# Minibinder design against a Bacillales methionyl-tRNA formyltransferase

A phenylalanine in one of the target's loops was the landmark of this site, with several side chains of the starting binder gathered around its ring. The target was methionyl-tRNA formyltransferase from Bacillales, and the design was an 84-residue minibinder. All structures and binding effects described here were computed, and none was measured.

Target sequence: MKLVYIGCVESSSRFLQAIYKETDAHIAGIVTKAISHFNSDHVSLEQFATEKKIDWLDYQDKDSMIEWIKERQPDIIYCFGWSHLLSSDVLDIPKWGIVGYHPALLPANRGRHPIIWALALGLKKTGSTFFYLTKEADAGDILNQRIIQIEHDEDARSLYNKILKAGEEQVVEMTKQFIDARIEATPQDHLKANYWRKRTKRDGEIDWRMSTKAIIQLIRALTKPYVGAHAVYKGADSIIWKAEVSTLNPDHYTNYEPGKVIDANKNTFTVKTGDGLVVIQEHEWSELPKIGEYL

Starting binder: SFTKEEIKAILERNGIDSEPYYIDGDDINIDVSDINTESDLEELIDYLEDDAEKYSPKEEDRDIREQNERDRRAAEELRALLNR

Here is the predicted structure of the unmutated complex.
Amino acid sequence: MKLVYIGCVESSSRFLQAIYKETDAHIAGIVTKAISHFNSDHVSLEQFATEKKIDWLDYQDKDSMIEWIKERQPDIIYCFGWSHLLSSDVLDIPKWGIVGYHPALLPANRGRHPIIWALALGLKKTGSTFFYLTKEADAGDILNQRIIQIEHDEDARSLYNKILKAGEEQVVEMTKQFIDARIEATPQDHLKANYWRKRTKRDGEIDWRMSTKAIIQLIRALTKPYVGAHAVYKGADSIIWKAEVSTLNPDHYTNYEPGKVIDANKNTFTVKTGDGLVVIQEHEWSELPKIGEYL
Amino acid sequence: SFTKEEIKAILERNGIDSEPYYIDGDDINIDVSDINTESDLEELIDYLEDDAEKYSPKEEDRDIREQNERDRRAAEELRALLNR
């Protein structure tokens, strides 16, 4: 089986290494970006390709990539963590198709920022899915899928690591199934599909009228390695990295307006929410708010 | 020629973040401080054009349709800036 591999980020590097180490796949070529200013998790595959003596292309434009791939006559293409749209010309090159990756439980939750959305919405589970690329993003037949449980104290870093570990195991299993001609694909039920929109900075803003649980979920969804949830304080966006439910009895504060600062100590403070109290444990606020102040 | 202030203004009026925000997978992070050459600007334009075409929204997916339109408009304005 001749495989051409396309990728330029952390997940694509990890999956490539797993395929090379644990399968007999013939990697006929690697398409990557030697440098990228636009992928914050950029990892060039150049060094891997050079060390393993695999032909590689530093992506320049769609037409040159198409010709380079055609010259290698791949049976299959893997395209993981790639920001450029693959044209219909590329989709038709490999006889076995192109495999993509989406860290959600497809057909549910197609679209953008699936790891962040799963945490922000407080989902109890998500998925890790390999599927065939088609003209419609995230909609092709499923090749390998795992359910990923989301623990009550899960955050962005822990969930990202769980998903990557599952993906590494899945891509090896799937690749062996292709080699052995045992691969099976399952059509998605498109009636069960939904799409998540792209998140922006505004989606990371804390509104103290939210429930305590929702505030904590948002903070966990955007904690490191992401940019952090934030609240507006004195006209500035102030980052919050970690929060928890207060140990104070919320029944004593039922009549307090959301946003009121209840307590402040050293480097922590407590805020009335829509339904309770939240303690802000880790943050980048230049000064603590005062007791009785409104956020 | 172009300035980083001109790029930032185009992105902001089209509702596009001009600071790093995400690190997961196939999405881009835009940091205007990294856009120094015509080649950098061309790459940004190509990403926005591809992003606008990645999801073909149904009628009920208004938010996705509006996001795609903003990306297309930003790409068009940036291309006009590049060709100035």
């Amino acid at each position: 089986m001749k495989l051409v591999y396309i990728g330029c980020v952390e997940s694509s590097s990890r999956f490539l290494q797993a395929i090379y180490k644990e399968t007999d796949a013939h990697i006929a070529g690697i398409v990557t970006k030697a440098i990228s200013h636009f992928n914050s998790d950029h990892v060039s595959l150049e060094q891997f390709a050079t060390e393993k003596k695999i032909d590689w292309l530093d992506y320049q434009d769609k037409d040159s990539m198409i010709e380079w791939i055609k010259e290698r006559q791949p049976d299959i293409i893997y395209c993981f963590g790639w920001s450029h749209l693959l044209s219909s010309d590329v989709l038709d090159i490999p006889k076995w198709g192109i495999v993509g990756y989406h860290p959600a439980l497809l057909p549910a939750n197609r679209g953008r920022h699936p790891i962040i959305w799963a945490l922000a919405l407080g989902l109890k589970k998500t998925g890790s899915t390999f599927f065939y690329l088609t003209k419609e993003a995230d909609a092709g037949d499923i090749l390998n899928q795992r359910i990923i449980q989301i623990e009550h104290d899960e955050d962005a870093r822990s969930l990202y690591n769980k998903i990557l570990k599952a993906g590494e195991e899945q891509v090896v299993e799937m690749t062996k199934q292709f080699i052995d001609a045992r691969i099976e694909a399952t059509p998605q039920d498109h009636l069960k599909a939904n799409y998540w929109r792209k998140r922006t900075k505004r989606d990371g803003e804390i509104d103290w009228r939210m429930s305590t649980k929702a505030i904590i979920q948002l903070i966990r969804a955007l904690t490191k390695p992401y940019v952090g949830a934030h609240a507006v304080y004195k006209g500035a966006d102030s980052i919050i990295w970690k929060a928890e439910v207060s140990t104070l009895n919320p029944d004593h504060y039922t009549n307090y307006e959301p946003g009121k600062v209840i307590d402040a100590n050293k480097n922590t403070f407590t805020v009335k929410t829509g339904d309770g109290l939240v303690v802000i444990q880790e943050h980048e606020w230049s000064e603590l708010p005062k007791i009785g102040e409104y956020l | 020629s172009f300035t980083k202030e001109e790029i930032k203004a185009i992105l902001e009026r089209n509702g596009i973040d001009s600071e790093p925000y995400y690190i997961d997978g196939d999405d881009i992070n835009i940091d205007v401080s990294d856009i120094n050459t015509e080649s950098d600007l061309e790459e940004l334009i190509d990403y926005l054009e591809d992003d606008a075409e990645k999801y073909s929204p149904k009628e009920e997916d208004r938010d996705i349709r509006e996001q795609n339109e903003r990306d297309r408009r930003a790409a068009e304005e940036l291309r006009a800036l590049l060709n100035r």

Binder I28, I35, E43, L44 and Y47 surrounded that phenylalanine, target F38. Nearby, binder D50, D51 and D71 formed salt bridges with target K62, R112 and K198. Each round mutated the best design so far, called the reference, and was compared with it.

Round 1. Q67D, in binder helix 3, was predicted to be neutral. The glutamine had rested against target K198 and hydrogen-bonded to its backbone, whereas the shorter aspartate only grazed target R197 and K198. That hydrogen bond appeared dispensable, and the reference was unchanged.

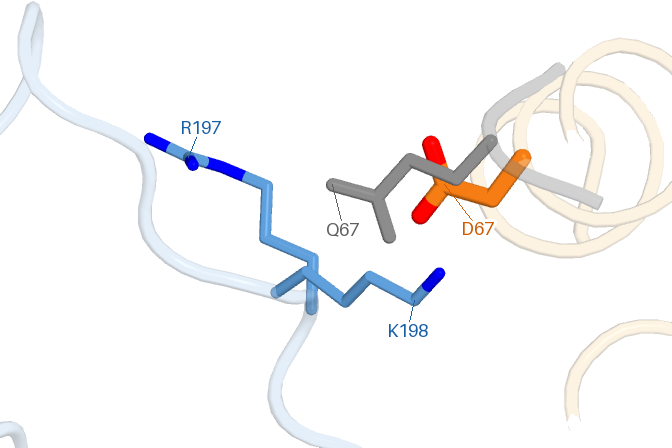
Binder Q67D beside target R197 and K198, with the old side chain in gray, the new one in orange and target residues in blue. In every panel, a dashed line is a polar contact in that particular model; the description keeps to bonds found in a majority of the models.

Round 2. D51Y, in helix 2, was also predicted to be neutral. The aspartate had formed salt bridges with target R112 and K198, and its backbone had hydrogen-bonded to R112. Tyrosine simply lay against R112, while binder Y55 lost two hydrogen bonds and binder Y47 gained one. Ring contact with the arginine may have offset the lost charge pairing. The mutation was not kept.

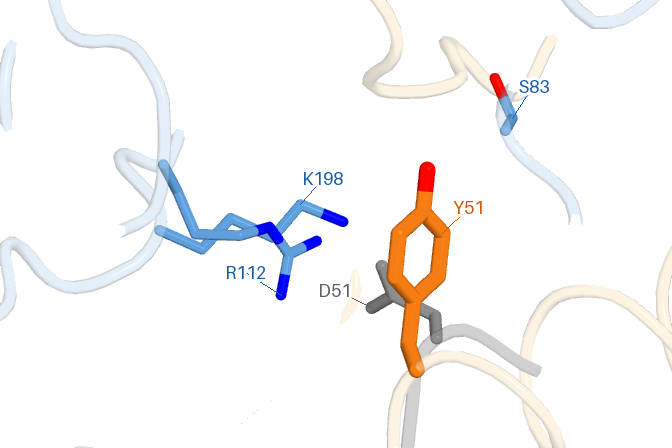
Binder D51Y with target S83, R112 and K198.

Round 3. N29R in a binder loop, together with D50R and D51F in helix 2, was predicted to be deleterious. Position 29 lost its hydrogen bonds to target F38 and S40. Position 50 gave up its salt bridge to target K62 and its hydrogen bonds to H84 and L85, bonding to the W82 backbone instead. Binder F51 contacted target G111, R112 and Y195 without any charge pairing, and the binder shifted on the target. Replacing two acids beside basic residues plausibly hurt, but no single mutation could be blamed. All three were discarded.

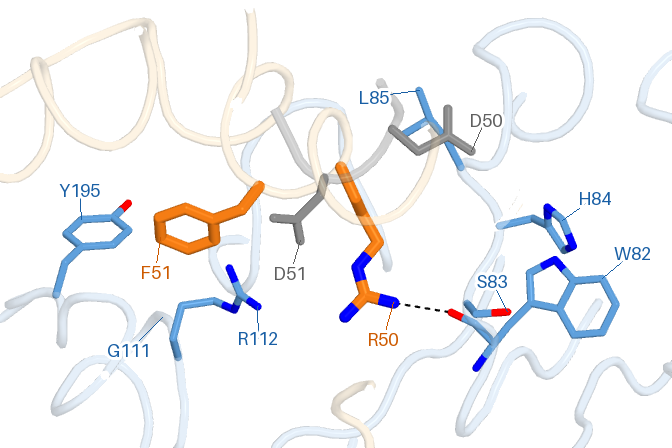
Binder D50R and D51F with target W82, S83, H84, L85, G111, R112 and Y195.

Round 4. The loop mutation Y21Q was predicted to be beneficial. Tyrosine had contacted target T200, K201 and V227, and glutamine retained only K201. A flexible polar side chain may have suited the lysine's surroundings better, although the contacts alone did not explain the gain. This design became the reference.

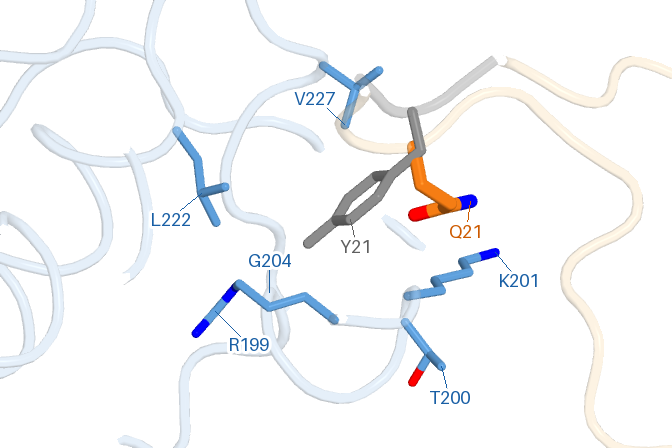
Binder Y21Q near target T200, K201 and V227.

Round 5. D51R was predicted to be deleterious. Arginine preserved the backbone hydrogen bond to target R112, but replaced the aspartate's salt bridges with a positive charge close to target K198. Binder D71 also lost its salt bridge to K198, and binder D26 lost contact with target W82 and S83. Since uncharged tyrosine had been tolerated here, repulsion was a likelier cause than loss of the acid alone. D51 was retained.

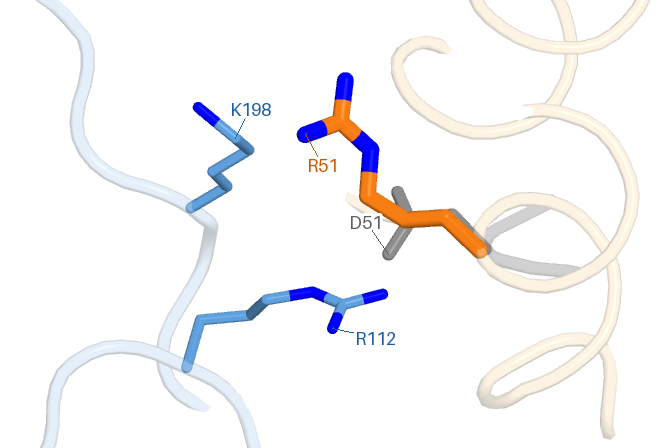
Binder D51R with target R112 and K198.

Round 6. For L44V, in helix 2, the predicted effect was neutral. Valine touched target F38 as leucine had, suggesting that either aliphatic side chain could serve. Elsewhere, binder E19 gained a salt bridge to target K201 while binder D17 and Q21 stopped resting against it. The reference kept L44.

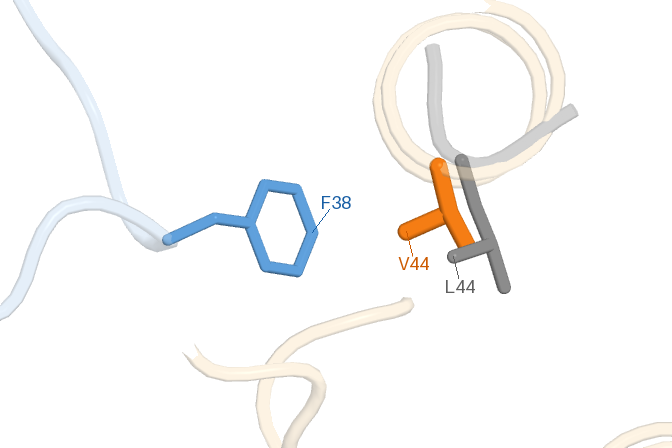
Binder L44V beside target F38.

Round 7. Q67W was predicted to be neutral. Tryptophan traded the glutamine's contacts with target K198 for contact with R197 and T200. With a small acid and a large aromatic both tolerated, this helix 3 position seemed to contribute little that was specific. The mutation was not carried forward.

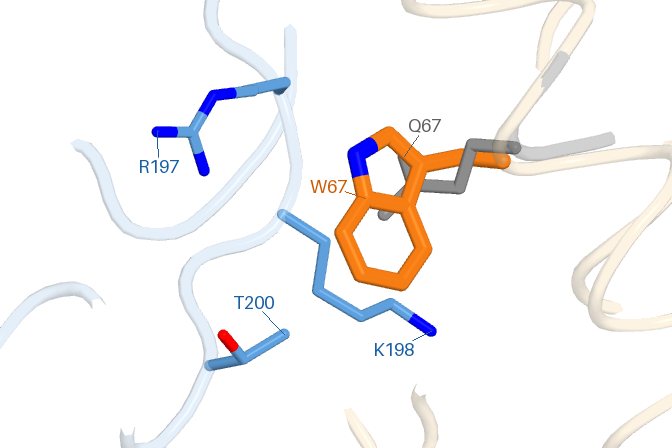
Binder Q67W with target R197, K198 and T200.

Round 8. In helix 2, Y47L was predicted to be beneficial. In the reference, the tyrosine had only brushed target S83, despite its wider contacts in the starting model. Leucine settled against target F38, S83 and H84, although binder D50 lost its hydrogen bond to H84. A compact hydrophobic side chain probably fitted between these residues more readily. L47 entered the reference.

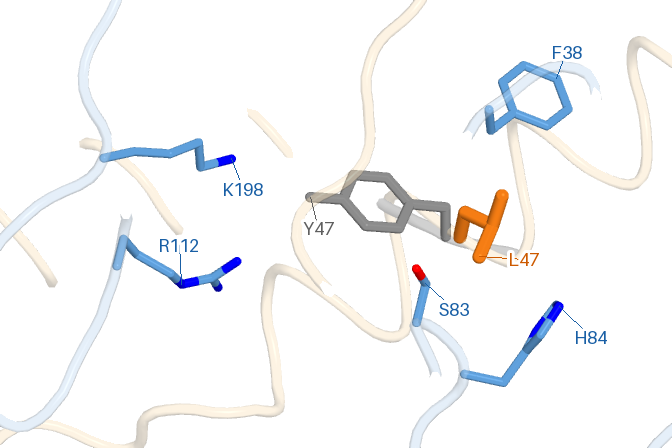
Binder Y47L among target F38, S83 and H84.

Round 9. D26P, in a binder loop, was predicted to be beneficial. Like the aspartate, proline lay against target G81 and W82 and made a backbone hydrogen bond to S83. Binder D27 exchanged its salt bridge to target R112 for plain contact, and binder K54 and K58 gained hydrogen bonds to the backbone of target S83 and A193, respectively. Proline restricts backbone motion and may have held the loop in a suitable shape. The reference now included P26.

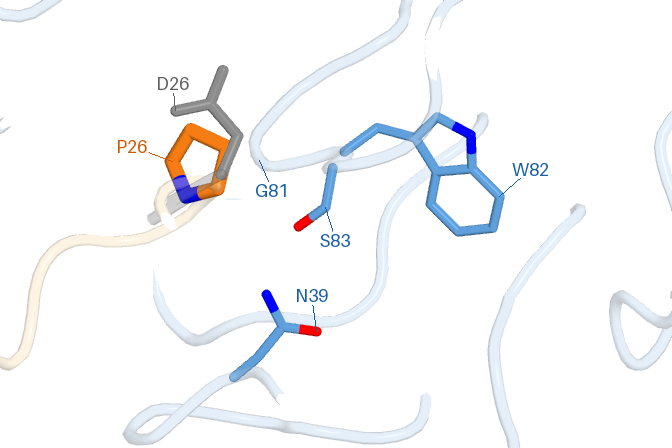
Binder D26P with target G81, W82 and S83.

Round 10. D51W gave a neutral prediction. Tryptophan lost the aspartate's salt bridges, but rested on target R112 and hydrogen-bonded to the target S83 backbone. Binder D27 regained its salt bridge to R112. As with tyrosine, an aromatic ring seemed an adequate substitute beside the arginine, and the reference stayed as it was.

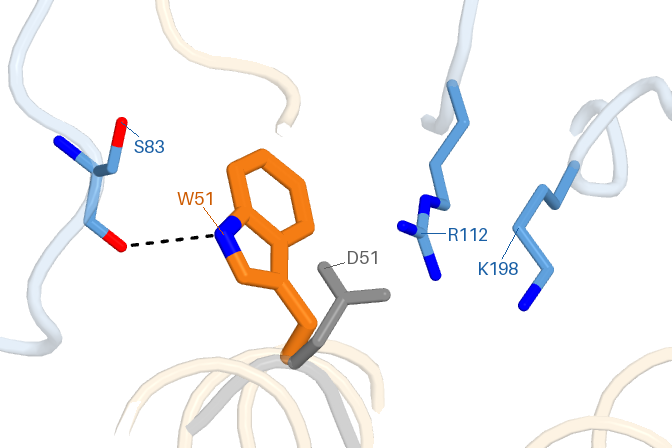
Binder D51W with target S83, R112 and K198.

Round 11. D46E, in helix 2, was predicted to be neutral. The aspartate had no stable contact with the target. The longer glutamate reached target K62 and hydrogen-bonded to target Y59 and H84, while binder G25 lost its backbone hydrogen bond to target D41. The added polar contacts brought no net predicted gain, and E46 was dropped.

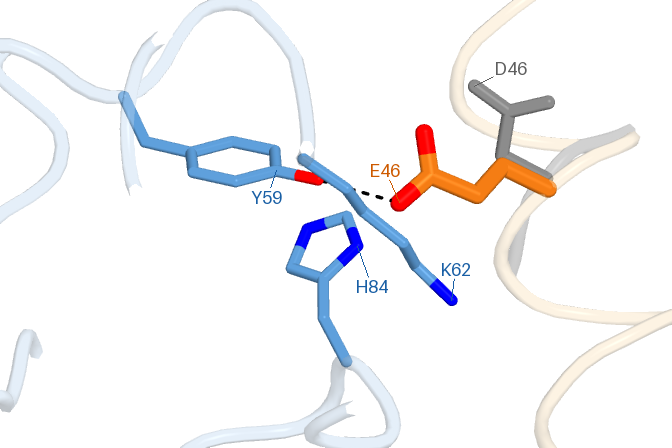
Binder D46E with target Y59, K62 and H84.

Round 12. The loop mutations Y22G, D24I and N29D were jointly predicted to be beneficial. Binder Y22 had contacted target H113, I116, R199 and L222, with hydrogen bonds to S40, R199 and T200; glycine made only glancing contacts. Position 24 moved from target H113 to lie against D41, Y160, P225 and Y226, and binder I23 took over the H113 contact. Binder D29 preserved the asparagine's hydrogen bonds to target F38 and S40. Glycine may have let the loop rearrange and seat isoleucine on a largely hydrophobic patch, but the contributions were not separated. All three entered the reference.

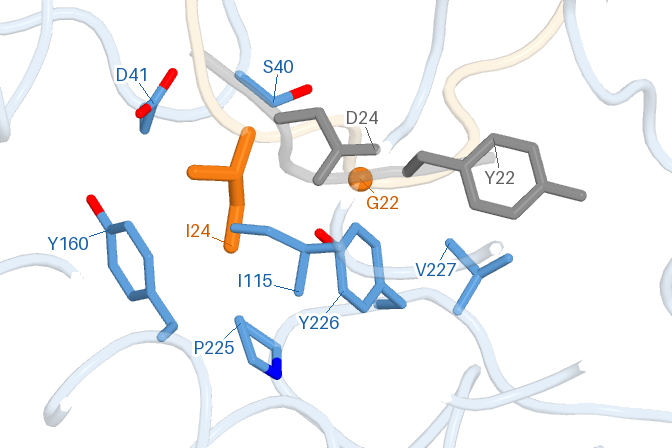
Binder Y22G and D24I with target S40, D41, Y160, P225, Y226 and V227.

Round 13. Combining I28L in a loop, E43V in helix 2 and I64D in helix 3 was predicted to be deleterious. Positions 28 and 43 still touched target F38, but valine could not maintain the glutamate's salt bridge to target K33. Binder D64 scarcely reached target Y195 and R197, on which isoleucine had rested. Either loss could have mattered, and an effect of L28 could not be excluded. The set was rejected.

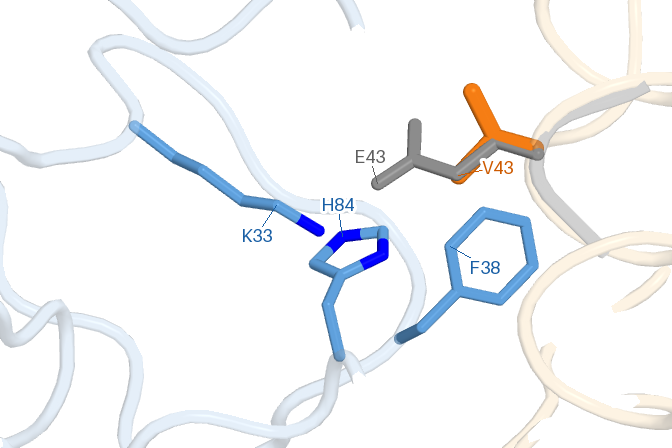
Binder E43V with target K33, F38 and H84.

Round 14. The predicted effect of the loop mutation G25V was deleterious. Glycine had made a backbone hydrogen bond to target D41. Valine lost it and contacted target P103, P114 and I115 instead, while binder P26 lost contact with target W82 and binder Q21 with target V227. The branched side chain probably distorted a loop that relied on glycine's small size or backbone freedom. G25 remained.

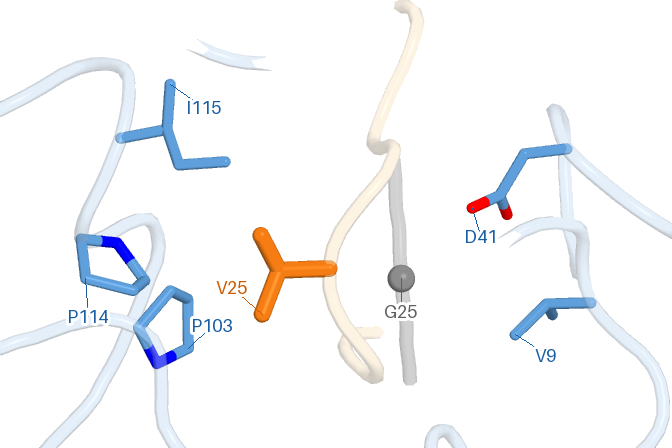
Binder G25V with target D41, P103, P114 and I115.

Round 15. D34K, in a loop, was predicted to be neutral. Both side chains rested against target H37, so this contact seemed indifferent to charge. The mutation was not adopted.

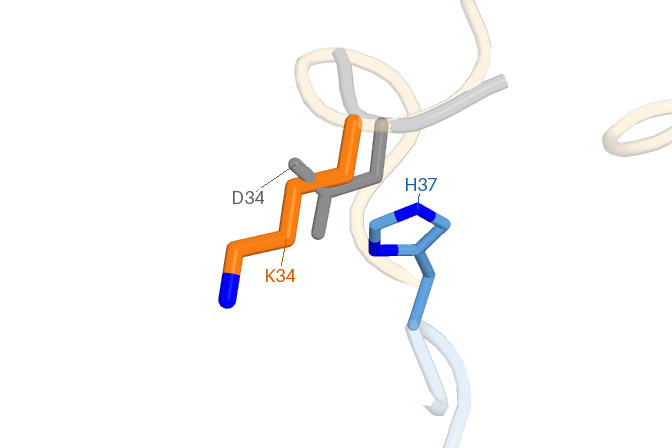
Binder D34K beside target H37.

The best design came from round 12 and carried Y21Q, Y22G, D24I, D26P, N29D and Y47L. It was predicted to be far better than the starting binder, with a confidently modelled interface.

Final binder: SFTKEEIKAILERNGIDSEPQGIIGPDIDIDVSDINTESDLEELIDLLEDDAEKYSPKEEDRDIREQNERDRRAAEELRALLNR

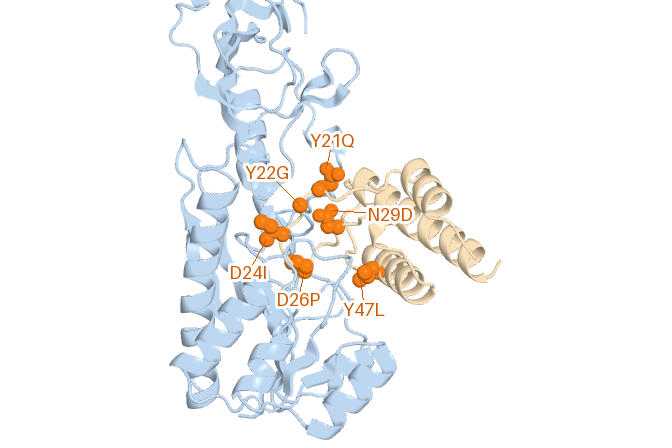
The final complex, with the target in pale blue, the binder in pale orange and side chains that differ from the start as orange spheres.

The predictions favored aliphatic side chains around target F38, supplied by binder I28, I35, L44 and L47, with leucine preferred to tyrosine at 47. In the binder loop they favored glutamine at 21, glycine at 25 and proline at 26. As a set, they also favored glycine at 22, isoleucine at 24 against target Y160, P225 and Y226, and aspartate at 29 beside target S40.

The target's basic residues were met by binder acids: E43 at K33, D50 at K62, D51 at R112 and K198, and D71 at K198. Binder Y55, never mutated, and I64 covered target Y195. Position 51 tolerated tyrosine or tryptophan, and positions 34, 44, 46 and 67 accepted the substitutions tried without predicted benefit. The clearest changes to avoid were a positive charge at 51 and a branched side chain at 25. Removing the acids at 43 and 50 or the isoleucine at 64 was disfavored only in combination with other mutations.